An arginine stands beside a patch of leucines and isoleucines on the target, a GntR family transcriptional regulator from Cetobacterium. A helical minibinder of 66 residues is modelled against this site.

Target sequence: MMVIKKKKSIREQVYDYLKDEIVNGKIKEGSRIVEEEFAEKLNISRTPLREAIRMLELEGLIEAREKGGVTVPKTTKKDVEEVVKIRIALETVIFEELFERVTKKDIERLEENVAKAAAIVNDEEKSLEVFKYFSEFNKILYSISDLPRVVTLINNLNLYLKKFRKISAENNNRRLSAHRDHAKIVELIKAGNKEEAIAVNRKHLLEAKEFLIKQVES

Starting binder: MSELERLFRAESIPREEFGNGEETKSMIRWLIRNFAARLLREADRGEDPDENRAQAEALLAMLPNV

Backbone model:
């Protein structure tokens, strides 16, 4: 049976485009979004552009200025602290549910991921590849919980931290520590030790916070 | 049951995990804004558009009271 799907609106296409430009750093922190330039570049009217900007503002990726206009906000130490606190709370929800659902096959997927990361974690030239395995680890973990709305929130939250991925990946201590924590979490899942897995994950995120705060200008 | 608690339960997020301090209000506002943004994107894709827009507006109306 064929289902006819509506294609994306201009507003949604503009939203996706701007979000990608902001998240990947093509529109720099602190810079102003110049509506006339973007509307002209995309060959669209200002209405769908303003609506896309409003959606980005709701998500915190753009902020209104007191004197009008919008900018890409600069990340502050307070922002990093808040982002990590929210992430801890949401990932705790993930862990509470995943222990009710995890299967032996899920554990094998997590173990395979940890083993692949282990094979290259000490190779500085493969640092970004290691972080791809770390991202995949989280994706597997979140999927076990079957909480897609919570996962969407976590993914949106992680967009704030995406700019730090490269510097985190290149830091040897951050790679080794993250790998160690993932391996420990799998051991605790296998053992059925929910409370300790939550504690390890919290410590893991707080250690990441401490590193990120050192990267941020106040 | 407060409106905020009902919202968090619908999203499978226990409200009690967040506490009641001033720093918590900032996190709750962020969550409310993100729920509303999701509903608006769903409405734009034609998913129950009138209902999803109305729900998004109701969520955003909660912000002054957080």
């Amino acid at each position: 049976m064929m289902v006819i799907k509506k294609k994306k609106s201009i507003r949604e296409q503009v939203y996706d485009y701007l979000k990608d430009e902001i998240v990947n750093g093509k529109i720099k922190e602190g810079s102003r979004i110049v509506e006339e330039e973007f509307a002209e570049k995309l060959n669209i009217s200002r209405t769908p552009l303003r609506e896309a900007i409003r959606m980005l503002e709701l998500e915190g990726l753009i902020e209104a200025r007191e004197k009008g206009g919008v900018t890409v906000p600069k990340t502050t130490k307070k922002d990093v602290e808040e982002v990590v606190k929210i992430r801890i709370a949401l990932e705790t929800v993930i862990f509470e549910e995943l222990f009710e659902r995890v299967t032996k096959k899920d554990i094998e997927r997590l173990e395979e991921n940890v083993a692949k990361a282990a094979a290259i974690v000490n190779d500085e030239e493969k640092s970004l590849e290691v972080f791809k395995y770390f991202s995949e680890f989280n994706k597997i973990l979140y999927s076990i919980s079957d909480l897609p709305r919570v996962v969407t929130l976590i993914n949106n939250l992680n967009l704030y931290l995406k700019k730090f991925r490269k510097i985190s990946a290149e830091n040897n201590n951050r790679r080794l520590s993250a790998h160690r924590d993932h391996a420990k979490i799998v051991e605790l899942i296998k053992a059925g030790n929910k409370e300790e897995a939550i504690a390890v994950n919290r410590k893991h995120l707080l250690e990441a916070k401490e590193f990120l705060i050192k990267q941020v200008e106040s | 049951m407060s409106e905020l608690e009902r919202l968090f339960r619908a999203e499978s997020i226990p409200r009690e995990e967040f506490g009641n301090g001033e720093e918590t209000k900032s996190m709750i506002r962020w969550l409310i804004r993100n729920f509303a943004a999701r509903l608006l994107r769903e409405a734009d894709r034609g998913e129950d558009p009138d209902e999803n827009r109305a729900q998004a507006e109701a969520l955003l109306a909660m912000l002054p009271n957080v």

All structures and outcomes here are computed, and none has been confirmed by experiment. Each step makes one or more substitutions in the template, the best design so far, and is compared with it.

## Step 1: N34T

Q: What does N34T do in the binder's second helix?

A: It ranks lower and is dropped. N34 hydrogen-bonds to target N156, while the threonine variant cannot be placed reliably. The shorter, branched side chain may be unable to make that bond.

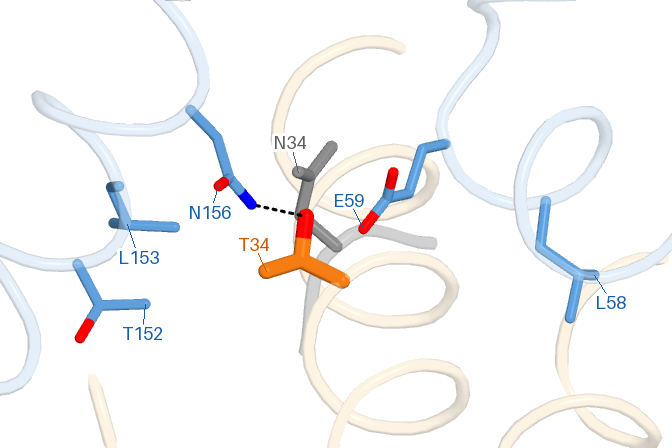
N34T, with the old side chain gray, the new one orange, and target L58, E59, T152, L153 and N156 blue. Each close-up shows one of several predicted models, with close polar atoms joined by dashes; the discussion ignores those that don't recur across predictions.

## Step 2: R33E

Q: How does the charge reversal R33E fare next door?

A: The calculation disfavors it, so the template stays. R33 only grazes target L58, and the variant has no dependable pose. So faint a contact does not explain the loss.

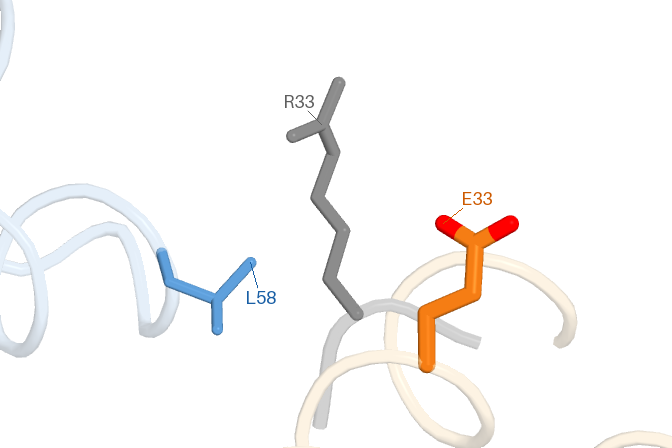
R33E beside target L58.

## Step 3: R38I

Q: What comes of R38I, further along helix 2?

A: It is predicted to stabilize the complex greatly and becomes the template. R38 sits close to target R149, positive against positive, whereas I38 rests against R149, T152 and L153. Relief of that repulsion is a likely cause.

The pose also shifts. Binder E3 meets target V150, L7 meets L90, and R6 forms a salt bridge with E97. Binder I13, P14 and L31 lose their contacts with target L90, V93 and L153, respectively.

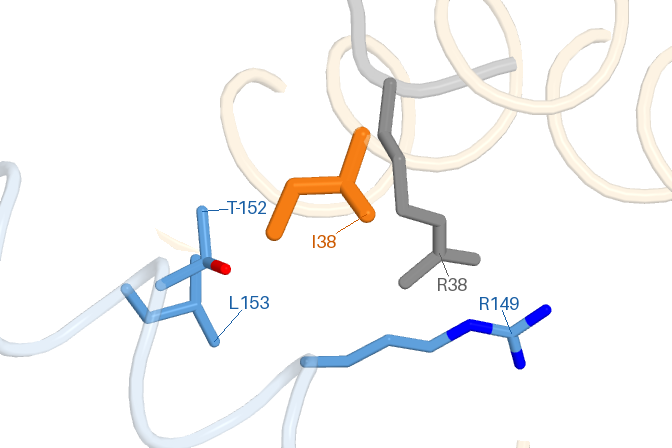
R38I with target R149, T152 and L153.

## Step 4: E23Q

Q: Does E23Q, early in helix 2, change the prediction?

A: The ranking hardly moves, and the template stays. A salt bridge to target K85 becomes a hydrogen bond, suggesting that a neutral polar partner serves this lysine about as well.

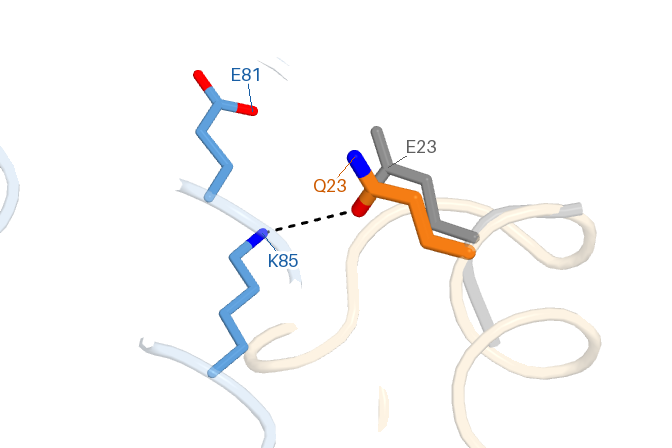
E23Q with target E81 and K85.

## Step 5: L7Y

Q: What happens with L7Y in helix 1?

A: It underperforms in silico and is set aside. L7 lies against target L90 and V93. Tyrosine keeps V93, touches A89 and hydrogen-bonds to its backbone, but leaves L90. Binder R6 also loses its bridge to target E97, and binder E17 its packing against R202. The bulkier ring may nudge the helix out of place.

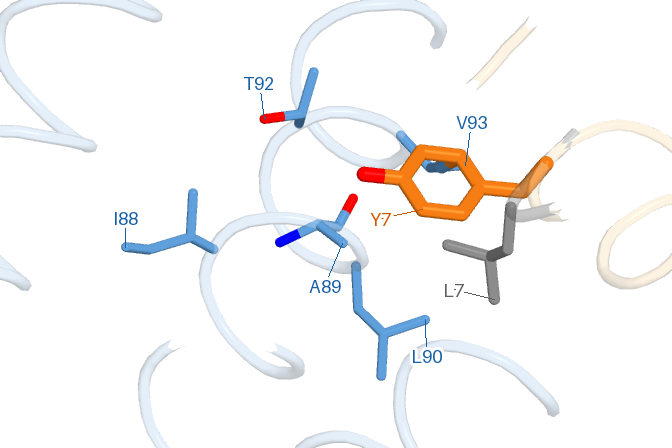
L7Y among target I88, A89, L90, T92 and V93.

## Step 6: R45Y

Q: How does R45Y fare at the end of helix 2?

A: The modelled interaction gets weaker, so R45 stays. It forms a salt bridge with target E12 and a backbone hydrogen bond to K6, while tyrosine merely brushes both. Losing the charge pair probably matters.

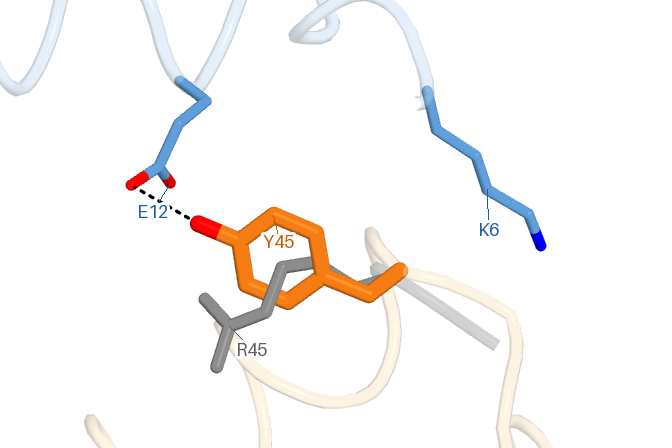
R45Y near target K6 and E12.

## Step 7: S26Y/R33I/G46F

Q: What does S26Y/R33I/G46F do across helix 2 and the following loop?

A: It is predicted to destabilize the complex greatly and is discarded. In the template, S26 hydrogen-bonds to target E82, R33 now leans on L58, and G46 skims K6. The variant yields no trustworthy pose, and no single substitution can be blamed.

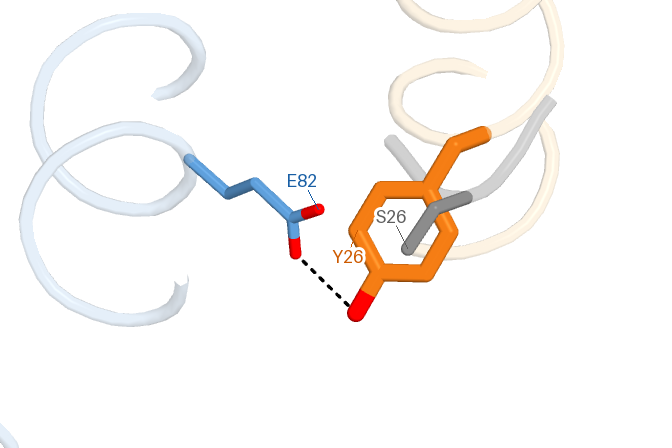
S26Y beside target E82.

## Step 8: E11I/E17N/E23Q

Q: What does E11I/E17N/E23Q do across helices 1 and 2?

A: It ranks far higher, and all three substitutions enter the template. E11 has no steady partner, and I11 only grazes target I86 and A89. N17 gives up a salt bridge to target R202 and a backbone hydrogen bond to K85, which it now barely reaches. Q23 hydrogen-bonds to K85 and lies against it.

Elsewhere, binder L7 and A10 gain packing with target V150 and A89, and binder M27 gains a backbone hydrogen bond to E82. Shedding negative charge may help the binder settle on this acid-rich helix. E23Q alone is neutral, but the gain cannot be assigned to any one change.

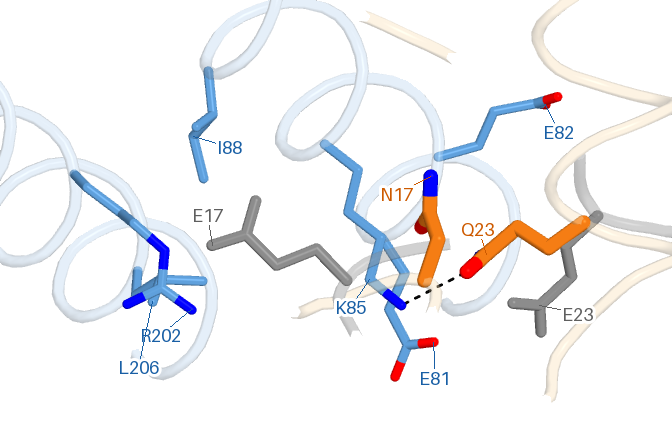
E17N and E23Q with target E81, E82, K85, I88, R202 and L206.

## Step 9: M27E

Q: What is the effect of M27E in helix 2?

A: The variant ranks lower and is not kept. M27 nestles against target E82, K85 and I86. Glutamate adds a salt bridge to K85 but loses the packing with E82. A charge held beside hydrophobic I86 and acidic E82 may cost more than the bridge returns.

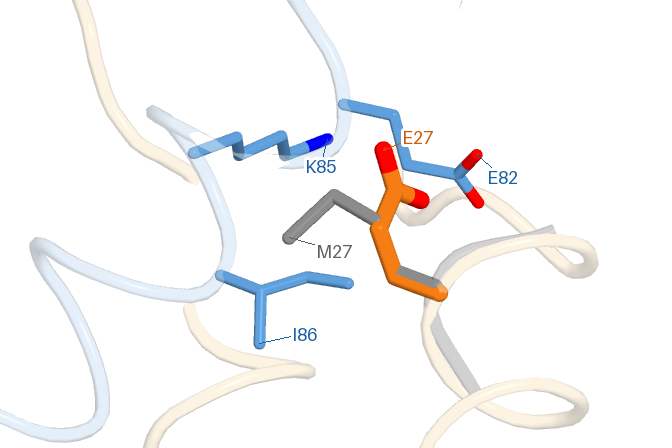
M27E with target E82, K85 and I86.

## Step 10: D50E

Q: How does D50E fare in helix 3?

A: It ranks level with the template, which stays. Neither side chain holds a lasting contact with the target.

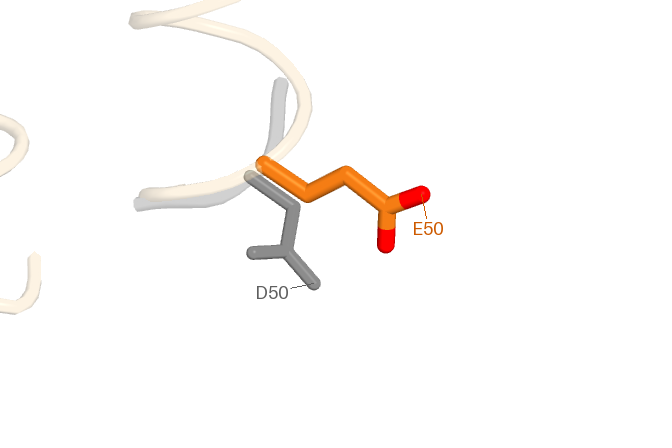
D50E, with no target residue close enough to draw.

## Step 11: F8E

Q: What comes of F8E in helix 1?

A: The calculation is essentially indifferent, and F8 stays. Neither residue steadily engages the target. Nearby contacts reshuffle, apparently evenly: binder E3 moves from target V150 to R149, for example, and binder R9 replaces L7 against V93.

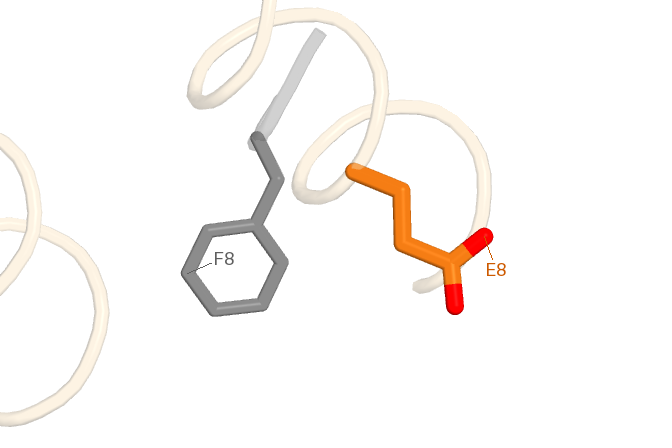
F8E, with no target residue within drawing range.

## Step 12: P14L

Q: What happens with P14L, also in helix 1?

A: It outperforms the template in silico and replaces it. Proline has no stable contact here, while leucine reaches target A89. Binder E3 trades packing with target V150 for L147, P148 and a hydrogen bond to the R149 backbone. Binder R6 and L7 lose target E96 and V93, respectively. Leucine may help both by covering the small alanine and by suiting a helix better than proline.

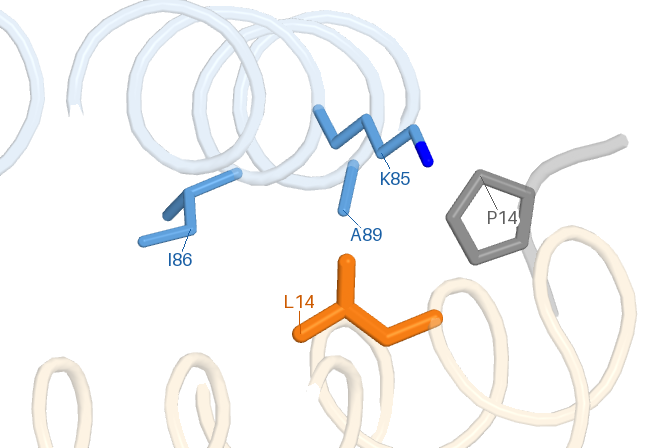
P14L with target K85, I86 and A89, the old binder laid onto the new pose.

## Step 13: Q23D/M27A/D44E

Q: What does Q23D/M27A/D44E do along helix 2?

A: The modelled interaction is about unchanged, so the template stands. D23 bridges to target K78 and K85 but sits near the like-charged E81. A27 keeps only target I86, and E44 preserves the salt bridge to R11. Gains and losses may cancel.

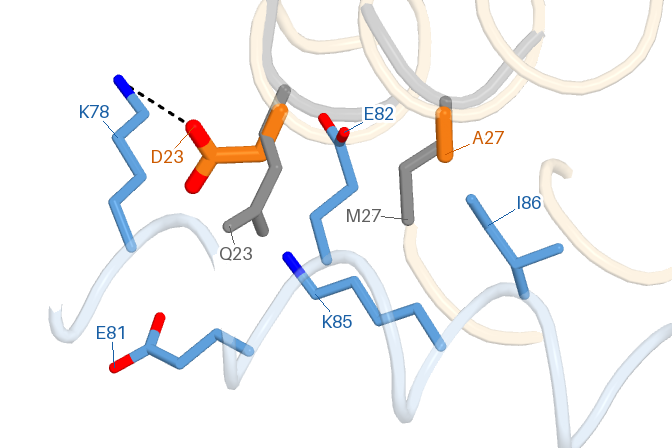
Q23D and M27A with target K78, E81, E82, K85 and I86.

## Step 14: L31K

Q: How does L31K fare in the middle of helix 2?

A: It is disfavored by the calculation and dropped. Both side chains contact target I86 and L90, so the likely penalty is placing a charge on a hydrophobic surface.

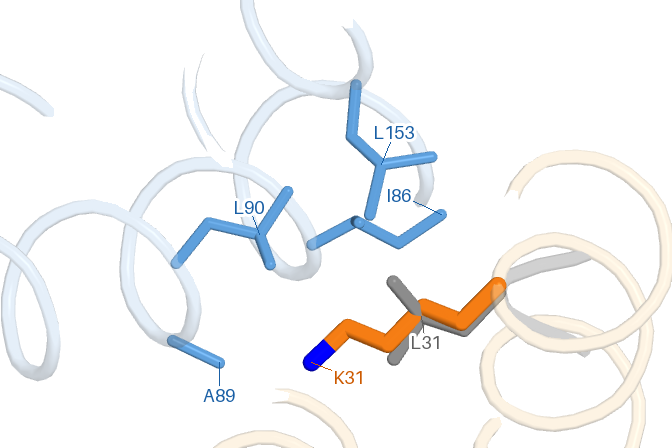
L31K among target I86, A89, L90 and L153.

## Step 15: L40V

Q: What is the effect of L40V, later in that helix?

A: It performs about equally in silico, and L40 stays. Either residue rests on target M55, so a smaller hydrophobic group seems sufficient.

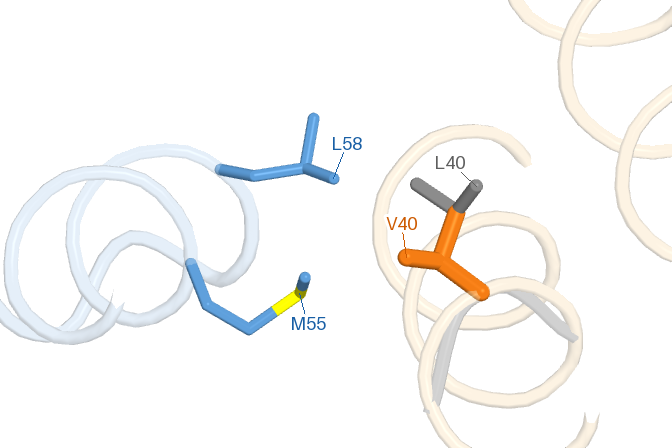
L40V near target M55 and L58.

## Step 16: I38E

Q: What comes of I38E in helix 2?

A: It ranks about the same, and I38 stays. Glutamate still lies against target R149 and T152, while binder N34 and F35 take over the contact with L153. Since isoleucine and glutamate both serve, the gain in step 3 probably owes more to removing arginine than to adding a hydrophobic group.

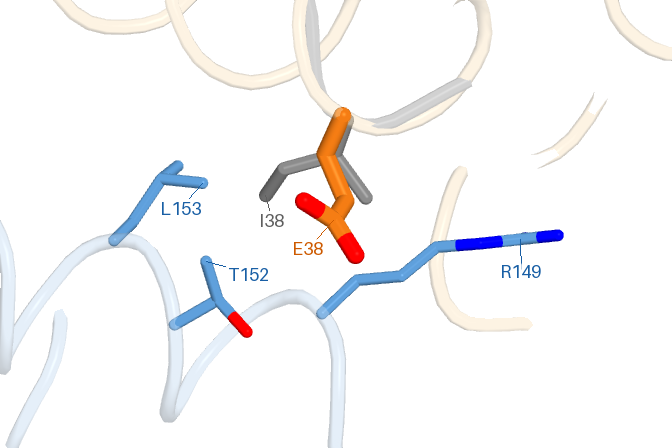
I38E with target R149, T152 and L153.

## The resulting design

The best design is the template from step 12. It carries E11I/P14L/E17N/E23Q/R38I, ranks far higher than the start, and has a confidently predicted interface.

Final binder: MSELERLFRAISILRENFGNGEQTKSMIRWLIRNFAAILLREADRGEDPDENRAQAEALLAMLPNV

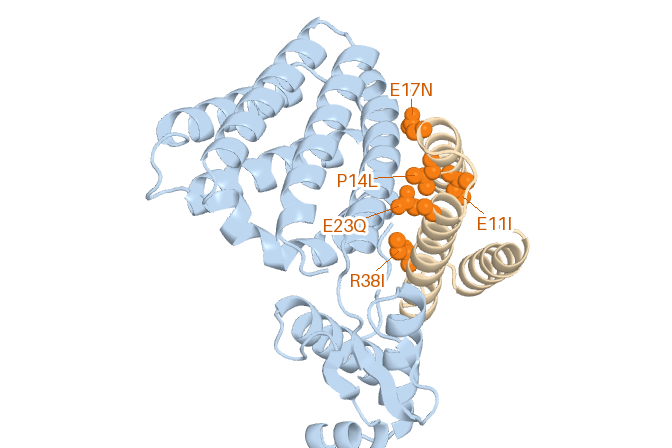
The whole final complex, with the target pale blue, the binder pale orange, and side chains that differ from the start as orange spheres.

## What this target wants

The predictions favor a hydrophobic center. Binder A10, I13 and L14 cover target A89, while M27, W30 and L31 gather around I86, with W30 extending to L153 and L157. Binder position 7 does better with leucine than tyrosine, and position 40 accepts leucine or valine.

Around that center, they favor matched polar partners. Binder R6 and R9 pair with target E97 and E96, R41 and R45 with E12, E42 with R149, and D44 with R11. Binder R33, N34 and R45 each outrank the single replacement tried. Position 23 takes glutamine or glutamate opposite target K85, and position 38 takes isoleucine or glutamate opposite R149.

The calculations argue against glutamate at binder position 27, lysine at 31, the bulky combination S26Y/R33I/G46F, and especially arginine at 38, where it faces the target's own R149.